# Fitting a minibinder to a bacterial protein tyrosine phosphatase

The starting design is a helical, 94-residue minibinder that sits mostly against loops of its target, a bacterial protein tyrosine phosphatase.

Starting design: QRELSKEEMKELFKKLKERAKKIDLSDEEKKKRIRKKHGLSRYALRDLKAELQDPDMDFDKFYKQKKEDGLSEKQLSQIIYYYANLIEKIEASQ

Target: MRVLFVCTGNICRSPTAEGVLRKLADTENLEVHVESRGTHDYHVGEPPDDRAQDHAKRRGYDLSAQRAKHFSKRDFEEFDLVLAMDRGHLRILQRLCPPQHAGKLRLFLQEADVPDPYYGGPEGFEQVLDLVEAACRGLLEEMRASTR

Modelled complex:
Amino acid sequence: MRVLFVCTGNICRSPTAEGVLRKLADTENLEVHVESRGTHDYHVGEPPDDRAQDHAKRRGYDLSAQRAKHFSKRDFEEFDLVLAMDRGHLRILQRLCPPQHAGKLRLFLQEADVPDPYYGGPEGFEQVLDLVEAACRGLLEEMRASTR
Amino acid sequence: QRELSKEEMKELFKKLKERAKKIDLSDEEKKKRIRKKHGLSRYALRDLKAELQDPDMDFDKFYKQKKEDGLSEKQLSQIIYYYANLIEKIEASQ
Repeated sequence: MRVLFVCTGNICRSPTAEGVLRKLADTENLEVHVESRGTHDYHVGEPPDDRAQDHAKRRGYDLSAQRAKHFSKRDFEEFDLVLAMDRGHLRILQRLCPPQHAGKLRLFLQEADVPDPYYGGPEGFEQVLDLVEAACRGLLEEMRASTR
Repeated sequence: QRELSKEEMKELFKKLKERAKKIDLSDEEKKKRIRKKHGLSRYALRDLKAELQDPDMDFDKFYKQKKEDGLSEKQLSQIIYYYANLIEKIEASQ
């Protein structure tokens, strides 16, 4: 299964989701290829936000090898599932999504947004991790059910 | 902190730009001290310079760009409060 997380700059929310899903999938011996992208390119090549890395590390997730990458239309071909972190990201990706790939694209939390922690304090980064962990466990459970 | 109306955001943004004009961010050592003293992200002063110190960045452009990036009214209010707090911290250090 090839999974792609998408947020704005690829430095806070989507790198956290990538790191969490990768770690949890490895722990459960599930073959999941996971990456993340930004809808915008103003952080391309940069590591995740230091605050995101610190909060994730305390929970056992190492984001330090990740570098921000810009989303491209080819990603719809290379991934099986494209997960928008919020409705704003979803709208942007929908404009780029070819009709044959529409089934790949959805909101990560289904009926809610992962809040942007960039302009907040430590509680925002903890909230992102709480939401991401819960949603990633649910995603892995769906994947496991599909292989049975 | 309550969600601001667009008109409230515009008024506050103008006031914050006027206060930001008095902040000198040309000295890299001063910026380093400010970031360390207040625990700021590596982007905080860069963002302040680009959005509040650029004379070509008015509220209408700021608002349009953030809406095009997919931000909600609540998120824009959060950014305005963020900048107000950031400027207050920097002014206290001067």

On binder helix 3, Tyr43 nestles among the target's Ile11, His43, Glu46 and Tyr118, while Arg42 pairs with target Asp50. From helix 5, Ile79 and Tyr82 rest against target Tyr119. All structures and binding outcomes here are computed predictions, not measurements.

Each mutant makes one replacement in the template, the best design so far, and is compared with it.

## A44I

Problem: Binder Ala44, in helix 3, has no lasting contact with the target. What is the predicted verdict on A44I?

Solution: Strongly beneficial, and the mutant becomes the template. Ile44 lies against target Tyr118, probably filling space that alanine leaves empty. Nearby hydrogen bonds rearrange, with binder Ser41 gaining one to target Asp49.

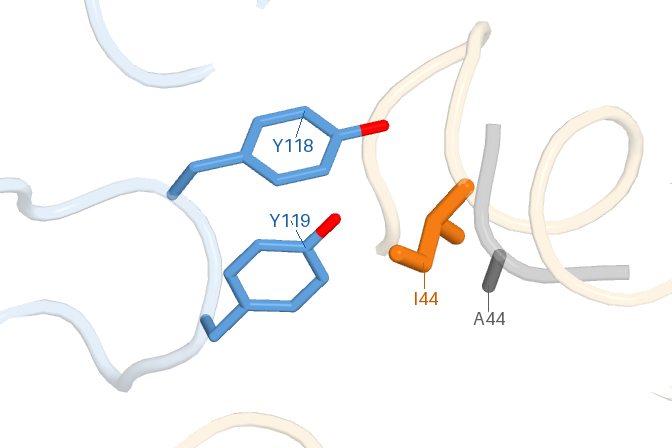
A44I beside target Tyr118 and Tyr119, with the old side chain gray, the new one orange and target residues blue. Each close-up shows one of several predicted models, with close polar atoms joined by dashes; the discussion ignores those that don't recur across predictions.

## L71K

Problem: Leu71, in a binder loop, does not steadily touch the target. Would the prediction make me regret ordering L71K?

Solution: No, modelled binding improves, and Lys71 is kept. It forms a salt bridge with target Asp116, which seems to outweigh repulsion from the target's nearby Arg13.

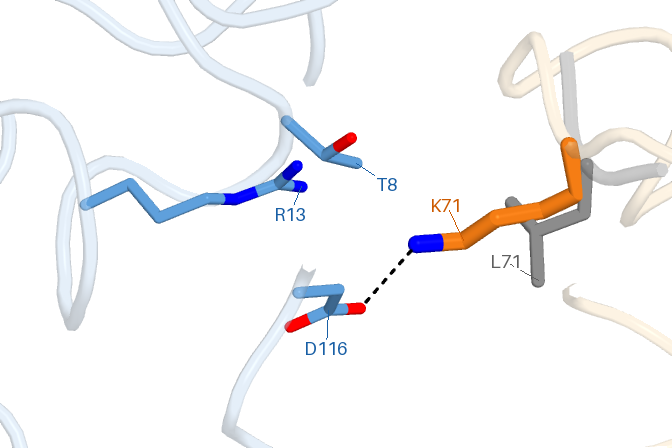
L71K with target Thr8, Arg13 and Asp116.

## K66T

Problem: Binder Lys66, in helix 4, only grazes target Tyr119. Is it correct to expect K66T to outperform the template?

Solution: Incorrect; it is predicted to underperform badly, so Lys66 stays. Thr66 makes no lasting target contact, and binder Gln78 gains a hydrogen bond to the backbone of Tyr119. These contacts do not explain the loss.

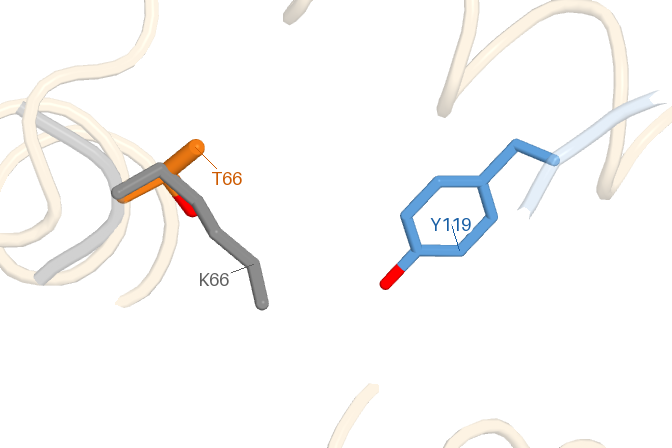
K66T near target Tyr119.

## I79K

Problem: Binder Ile79, in helix 5, leans on target Tyr119. True or false: I79K strengthens predicted binding.

Solution: False; modelled binding gets far weaker, and Ile79 remains. The mutant cannot be placed reliably on the target, perhaps because burying a charge in this nonpolar contact is costly.

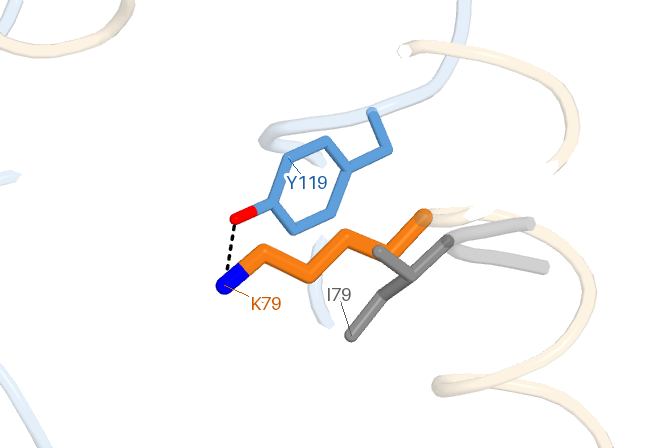
I79K beside target Tyr119.

## R46Y

Problem: Binder Arg46, in helix 3, hydrogen-bonds to target His43 and forms a salt bridge with target Glu46. Does R46Y give better predicted affinity than the template has?

Solution: No, much poorer predicted affinity, so Arg46 stays. Tyr46 holds neither partner, presumably because it lacks arginine's charge and flexible reach.

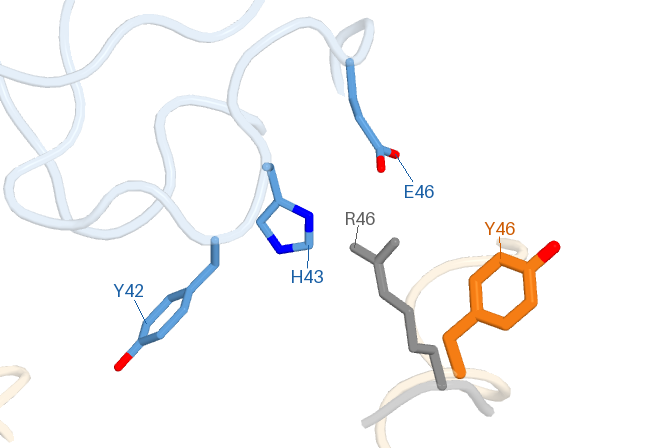
R46Y with target Tyr42, His43 and Glu46.

## Y82M

Problem: Binder Tyr82, in helix 5, lies against target Tyr119 and Gly120. What is the computed verdict on Y82M?

Solution: Strongly detrimental, and the template stands. No dependable binding arrangement emerges. Methionine is hydrophobic, but its flexible chain may be a poor substitute for a flat ring.

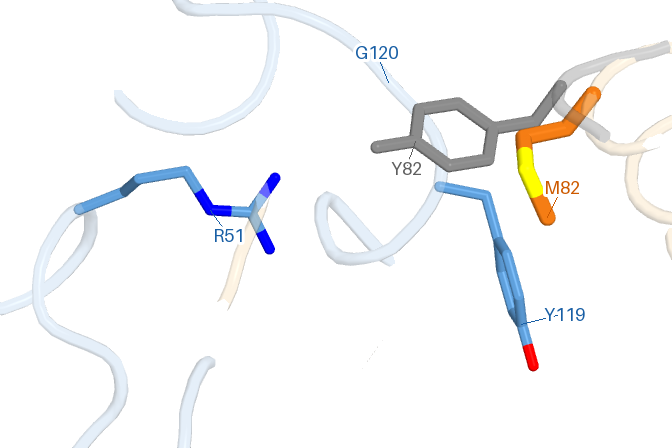
Y82M with target Arg51, Tyr119 and Gly120.

## Y43K

Problem: Binder Tyr43, in helix 3, touches the target's Ile11, His43, Glu46, Asp49 and Tyr118. It hydrogen-bonds to the backbone of target Pro47 and makes a backbone hydrogen bond to Tyr118. Should I expect to regret ordering Y43K?

Solution: Probably; predicted binding gets far worse, so Tyr43 remains. The mutant's placement becomes uncertain, likely because slender, charged lysine cannot fill the ring's niche.

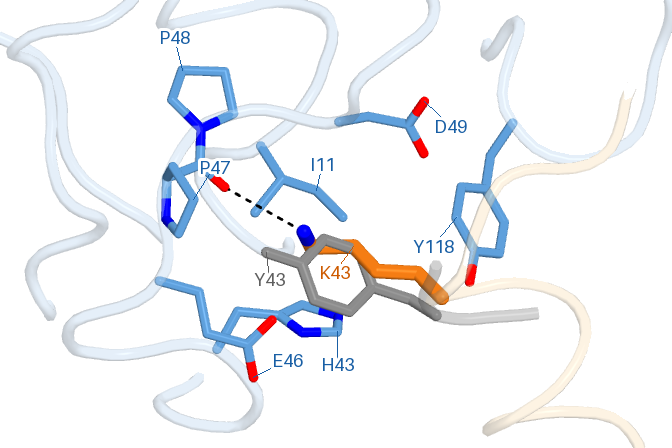
Y43K among target Ile11, His43, Glu46, Pro47, Asp49 and Tyr118.

## Y82F

Problem: Binder Tyr82 still rests on target Tyr119 and Gly120, and Y82F removes only its hydroxyl. Is it correct to say this mutant outperforms the template in predicted binding?

Solution: Correct, and Phe82 joins the template. It keeps the same partners, suggesting that the ring is what matters. Elsewhere, binder Arg35, Ser41 and Arg42 gain contacts with target Asp50, while some others lapse, including binder Asp69's hydrogen bond to target His40.

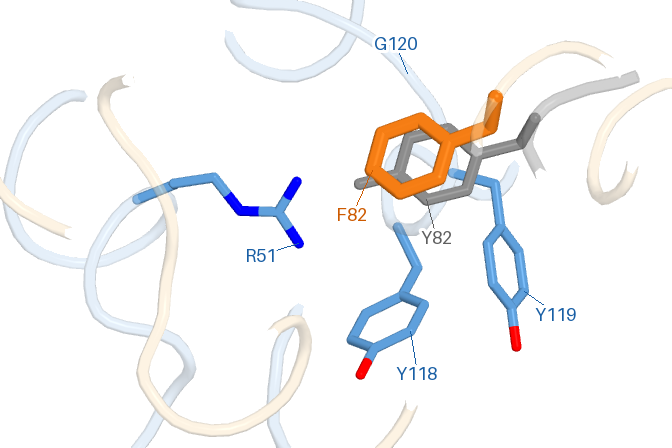
Y82F with target Arg51, Tyr118, Tyr119 and Gly120.

## K66L

Problem: In the current template, binder Lys66 hydrogen-bonds to target Tyr119. True or false: K66L strengthens modelled binding.

Solution: False; predicted binding is essentially unchanged, and Lys66 stays. Leu66 makes no persistent target contact, so the hydrogen bond looks dispensable. Threonine's earlier penalty might reflect its poorer fit in helices, although the template also differs.

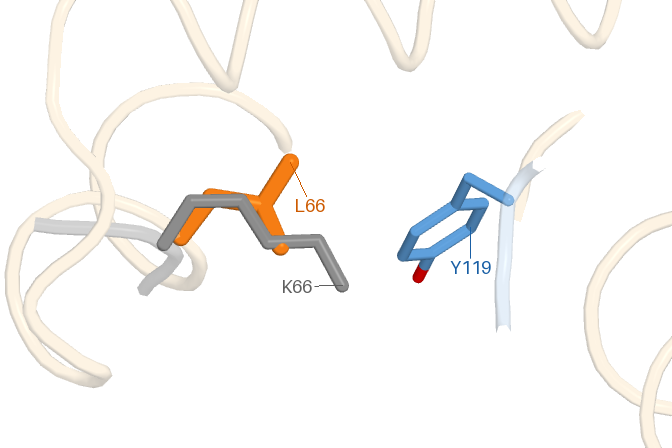
K66L near target Tyr119.

## Y43T

Problem: Binder Tyr43 occupies its niche among target Ile11, His43, Glu46, Pro47, Asp49 and Tyr118. Does the smaller, uncharged replacement Y43T give better computed affinity?

Solution: No, far poorer computed affinity, and it is set aside. Thr43 makes only a hydrogen bond to Tyr118, the binder shifts, and its Arg35 loses the salt bridge to target Asp50. As with lysine, the missing ring is the likely cause.

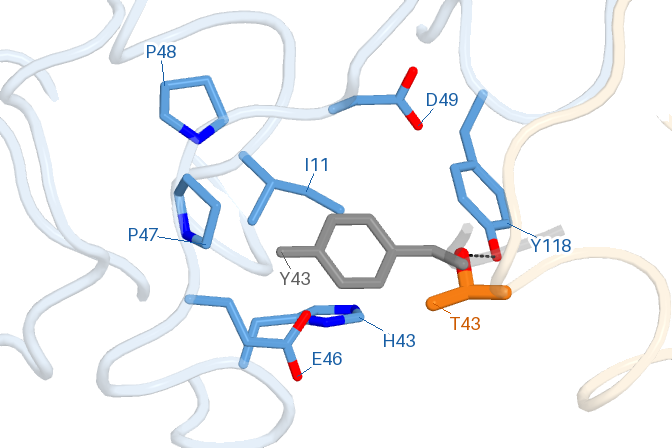
Y43T among target Ile11, His43, Glu46, Pro47, Asp49 and Tyr118.

## L40Q

Problem: Binder Leu40, in the loop before helix 3, just brushes target Arg51. What is the predicted verdict on L40Q?

Solution: Beneficial, and Gln40 is carried forward. It lies against Arg51 and hydrogen-bonds to it, and binder Ser41 now touches that arginine too. The gain plausibly comes from glutamine's amide, which can accept a hydrogen bond as leucine cannot.

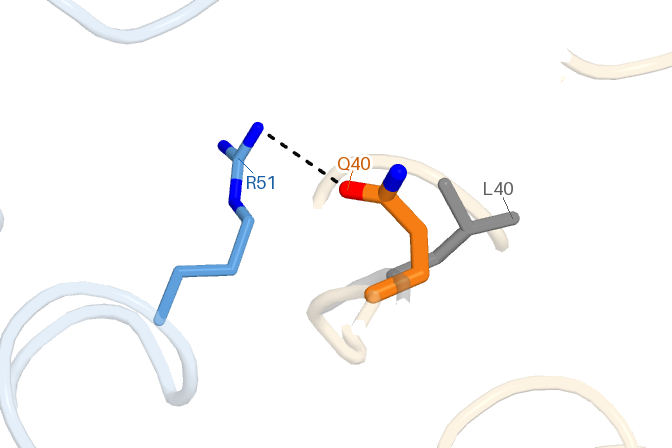
L40Q beside target Arg51.

## D47I

Problem: Binder Asp47, in helix 3, hydrogen-bonds to target Tyr118. Going by the prediction, would I regret ordering D47I?

Solution: Probably; modelled binding is much worse, so Asp47 stays. The mutant has no trustworthy position on the target. Isoleucine's side chain cannot hydrogen-bond, and Tyr118 may need a polar partner here.

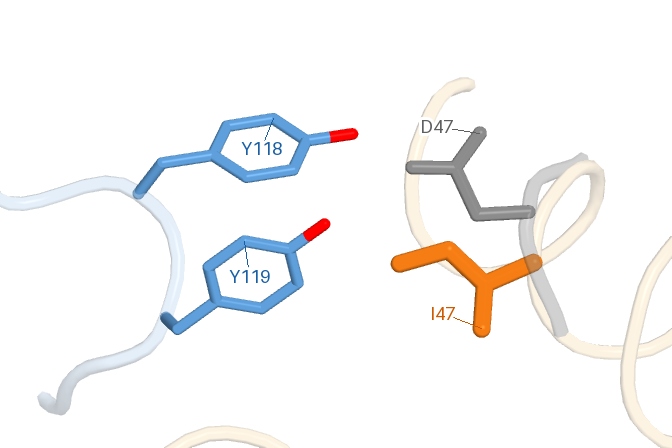
D47I, overlaid on the template's pose, with target Tyr118 and Tyr119.

## I44Y

Problem: Binder Ile44 now fits against target Arg51, Tyr118 and Tyr119. Is it correct to expect I44Y to outperform the template?

Solution: Incorrect; predicted binding falls far short, and Ile44 remains. Tyr44 adds hydrogen bonds to Arg51 and the backbone of Tyr118, but the binder moves and its Gln40 lets go of Arg51. If alanine is too small here, tyrosine seems too large.

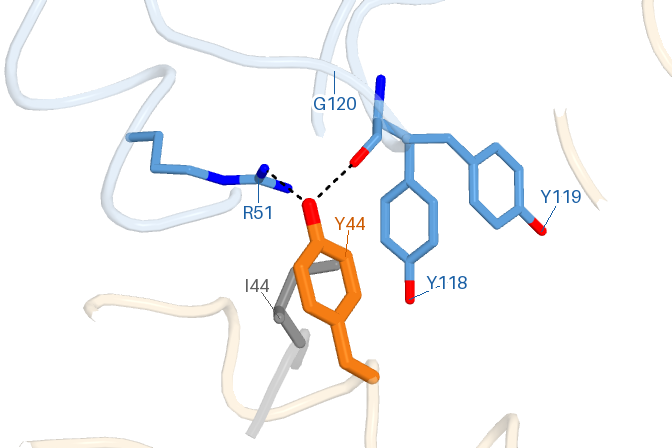
I44Y with target Arg51, Tyr118, Tyr119 and Gly120.

## Q40Y

Problem: The binder's loop residue Gln40 touches and hydrogen-bonds to target Arg51. True or false: Q40Y strengthens predicted binding.

Solution: False; computed binding gets much weaker, so Gln40 stays. Like leucine before it, Tyr40 hardly meets Arg51, and binder Ser41 loses its contact there. The ring probably cannot position its hydroxyl where glutamine puts its amide.

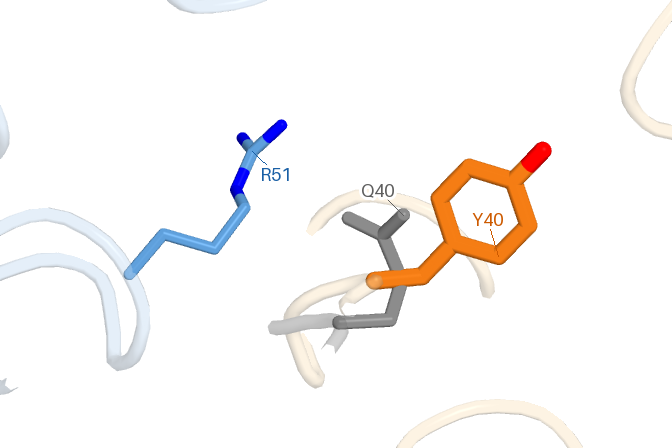
Q40Y beside target Arg51.

## R46D

Problem: Binder Arg46 still engages target His43 and Glu46. Does reversing its charge with R46D give better predicted affinity?

Solution: No, far poorer predicted affinity, and the template stands. Asp46 finds no steady partner, the binder shifts, and its Gln40 parts from target Arg51. Aspartate, like tyrosine, lacks the positive charge, and Glu46 may also repel it.

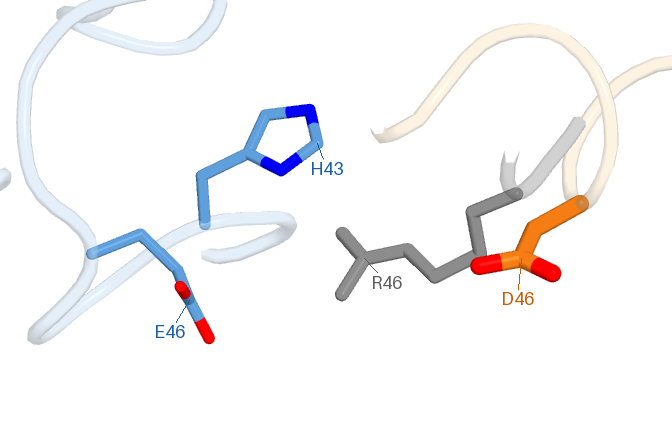
R46D with target His43 and Glu46.

## A44I, L71K, Y82F and L40Q together

The best design carries these four replacements. Its interface is modelled with confidence, and it is predicted to bind far better than the starting design.

Final design: QRELSKEEMKELFKKLKERAKKIDLSDEEKKKRIRKKHGQSRYILRDLKAELQDPDMDFDKFYKQKKEDGKSEKQLSQIIYFYANLIEKIEASQ

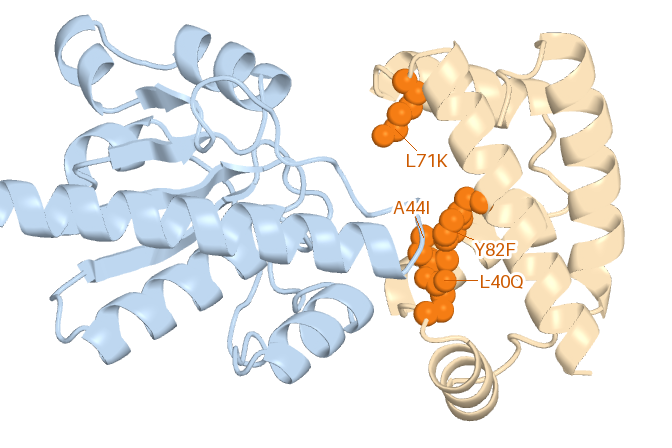
The final complex, with the target pale blue, the binder pale orange and the side chains that differ from the start as orange spheres.

## What this target wants

The predictions favor an interface built on binder helix 3: tyrosine at 43 to fill the niche between target loops, a medium-sized hydrophobic side chain at 44 against target Tyr118, arginine at 46 for target His43 and Glu46, and aspartate at 47 to hydrogen-bond with Tyr118. On helix 5, they favor nonpolar cover for target Tyr119, with isoleucine at 79 and a ring, preferably phenylalanine, at 82.

Around this core, they favor polar partners: binder Gln40 for target Arg51, and binder Arg35 and Arg42 for target Asp50, though those arginines are never varied. Lysine at binder position 71 also helps, but its salt bridge is not among the final design's main contacts.

The predictions argue against losing the binder's rings at 43 or 82, placing tyrosine at 40, 44 or 46, reversing the charge at 46, and introducing isoleucine at 47, threonine at 66 or lysine at 79.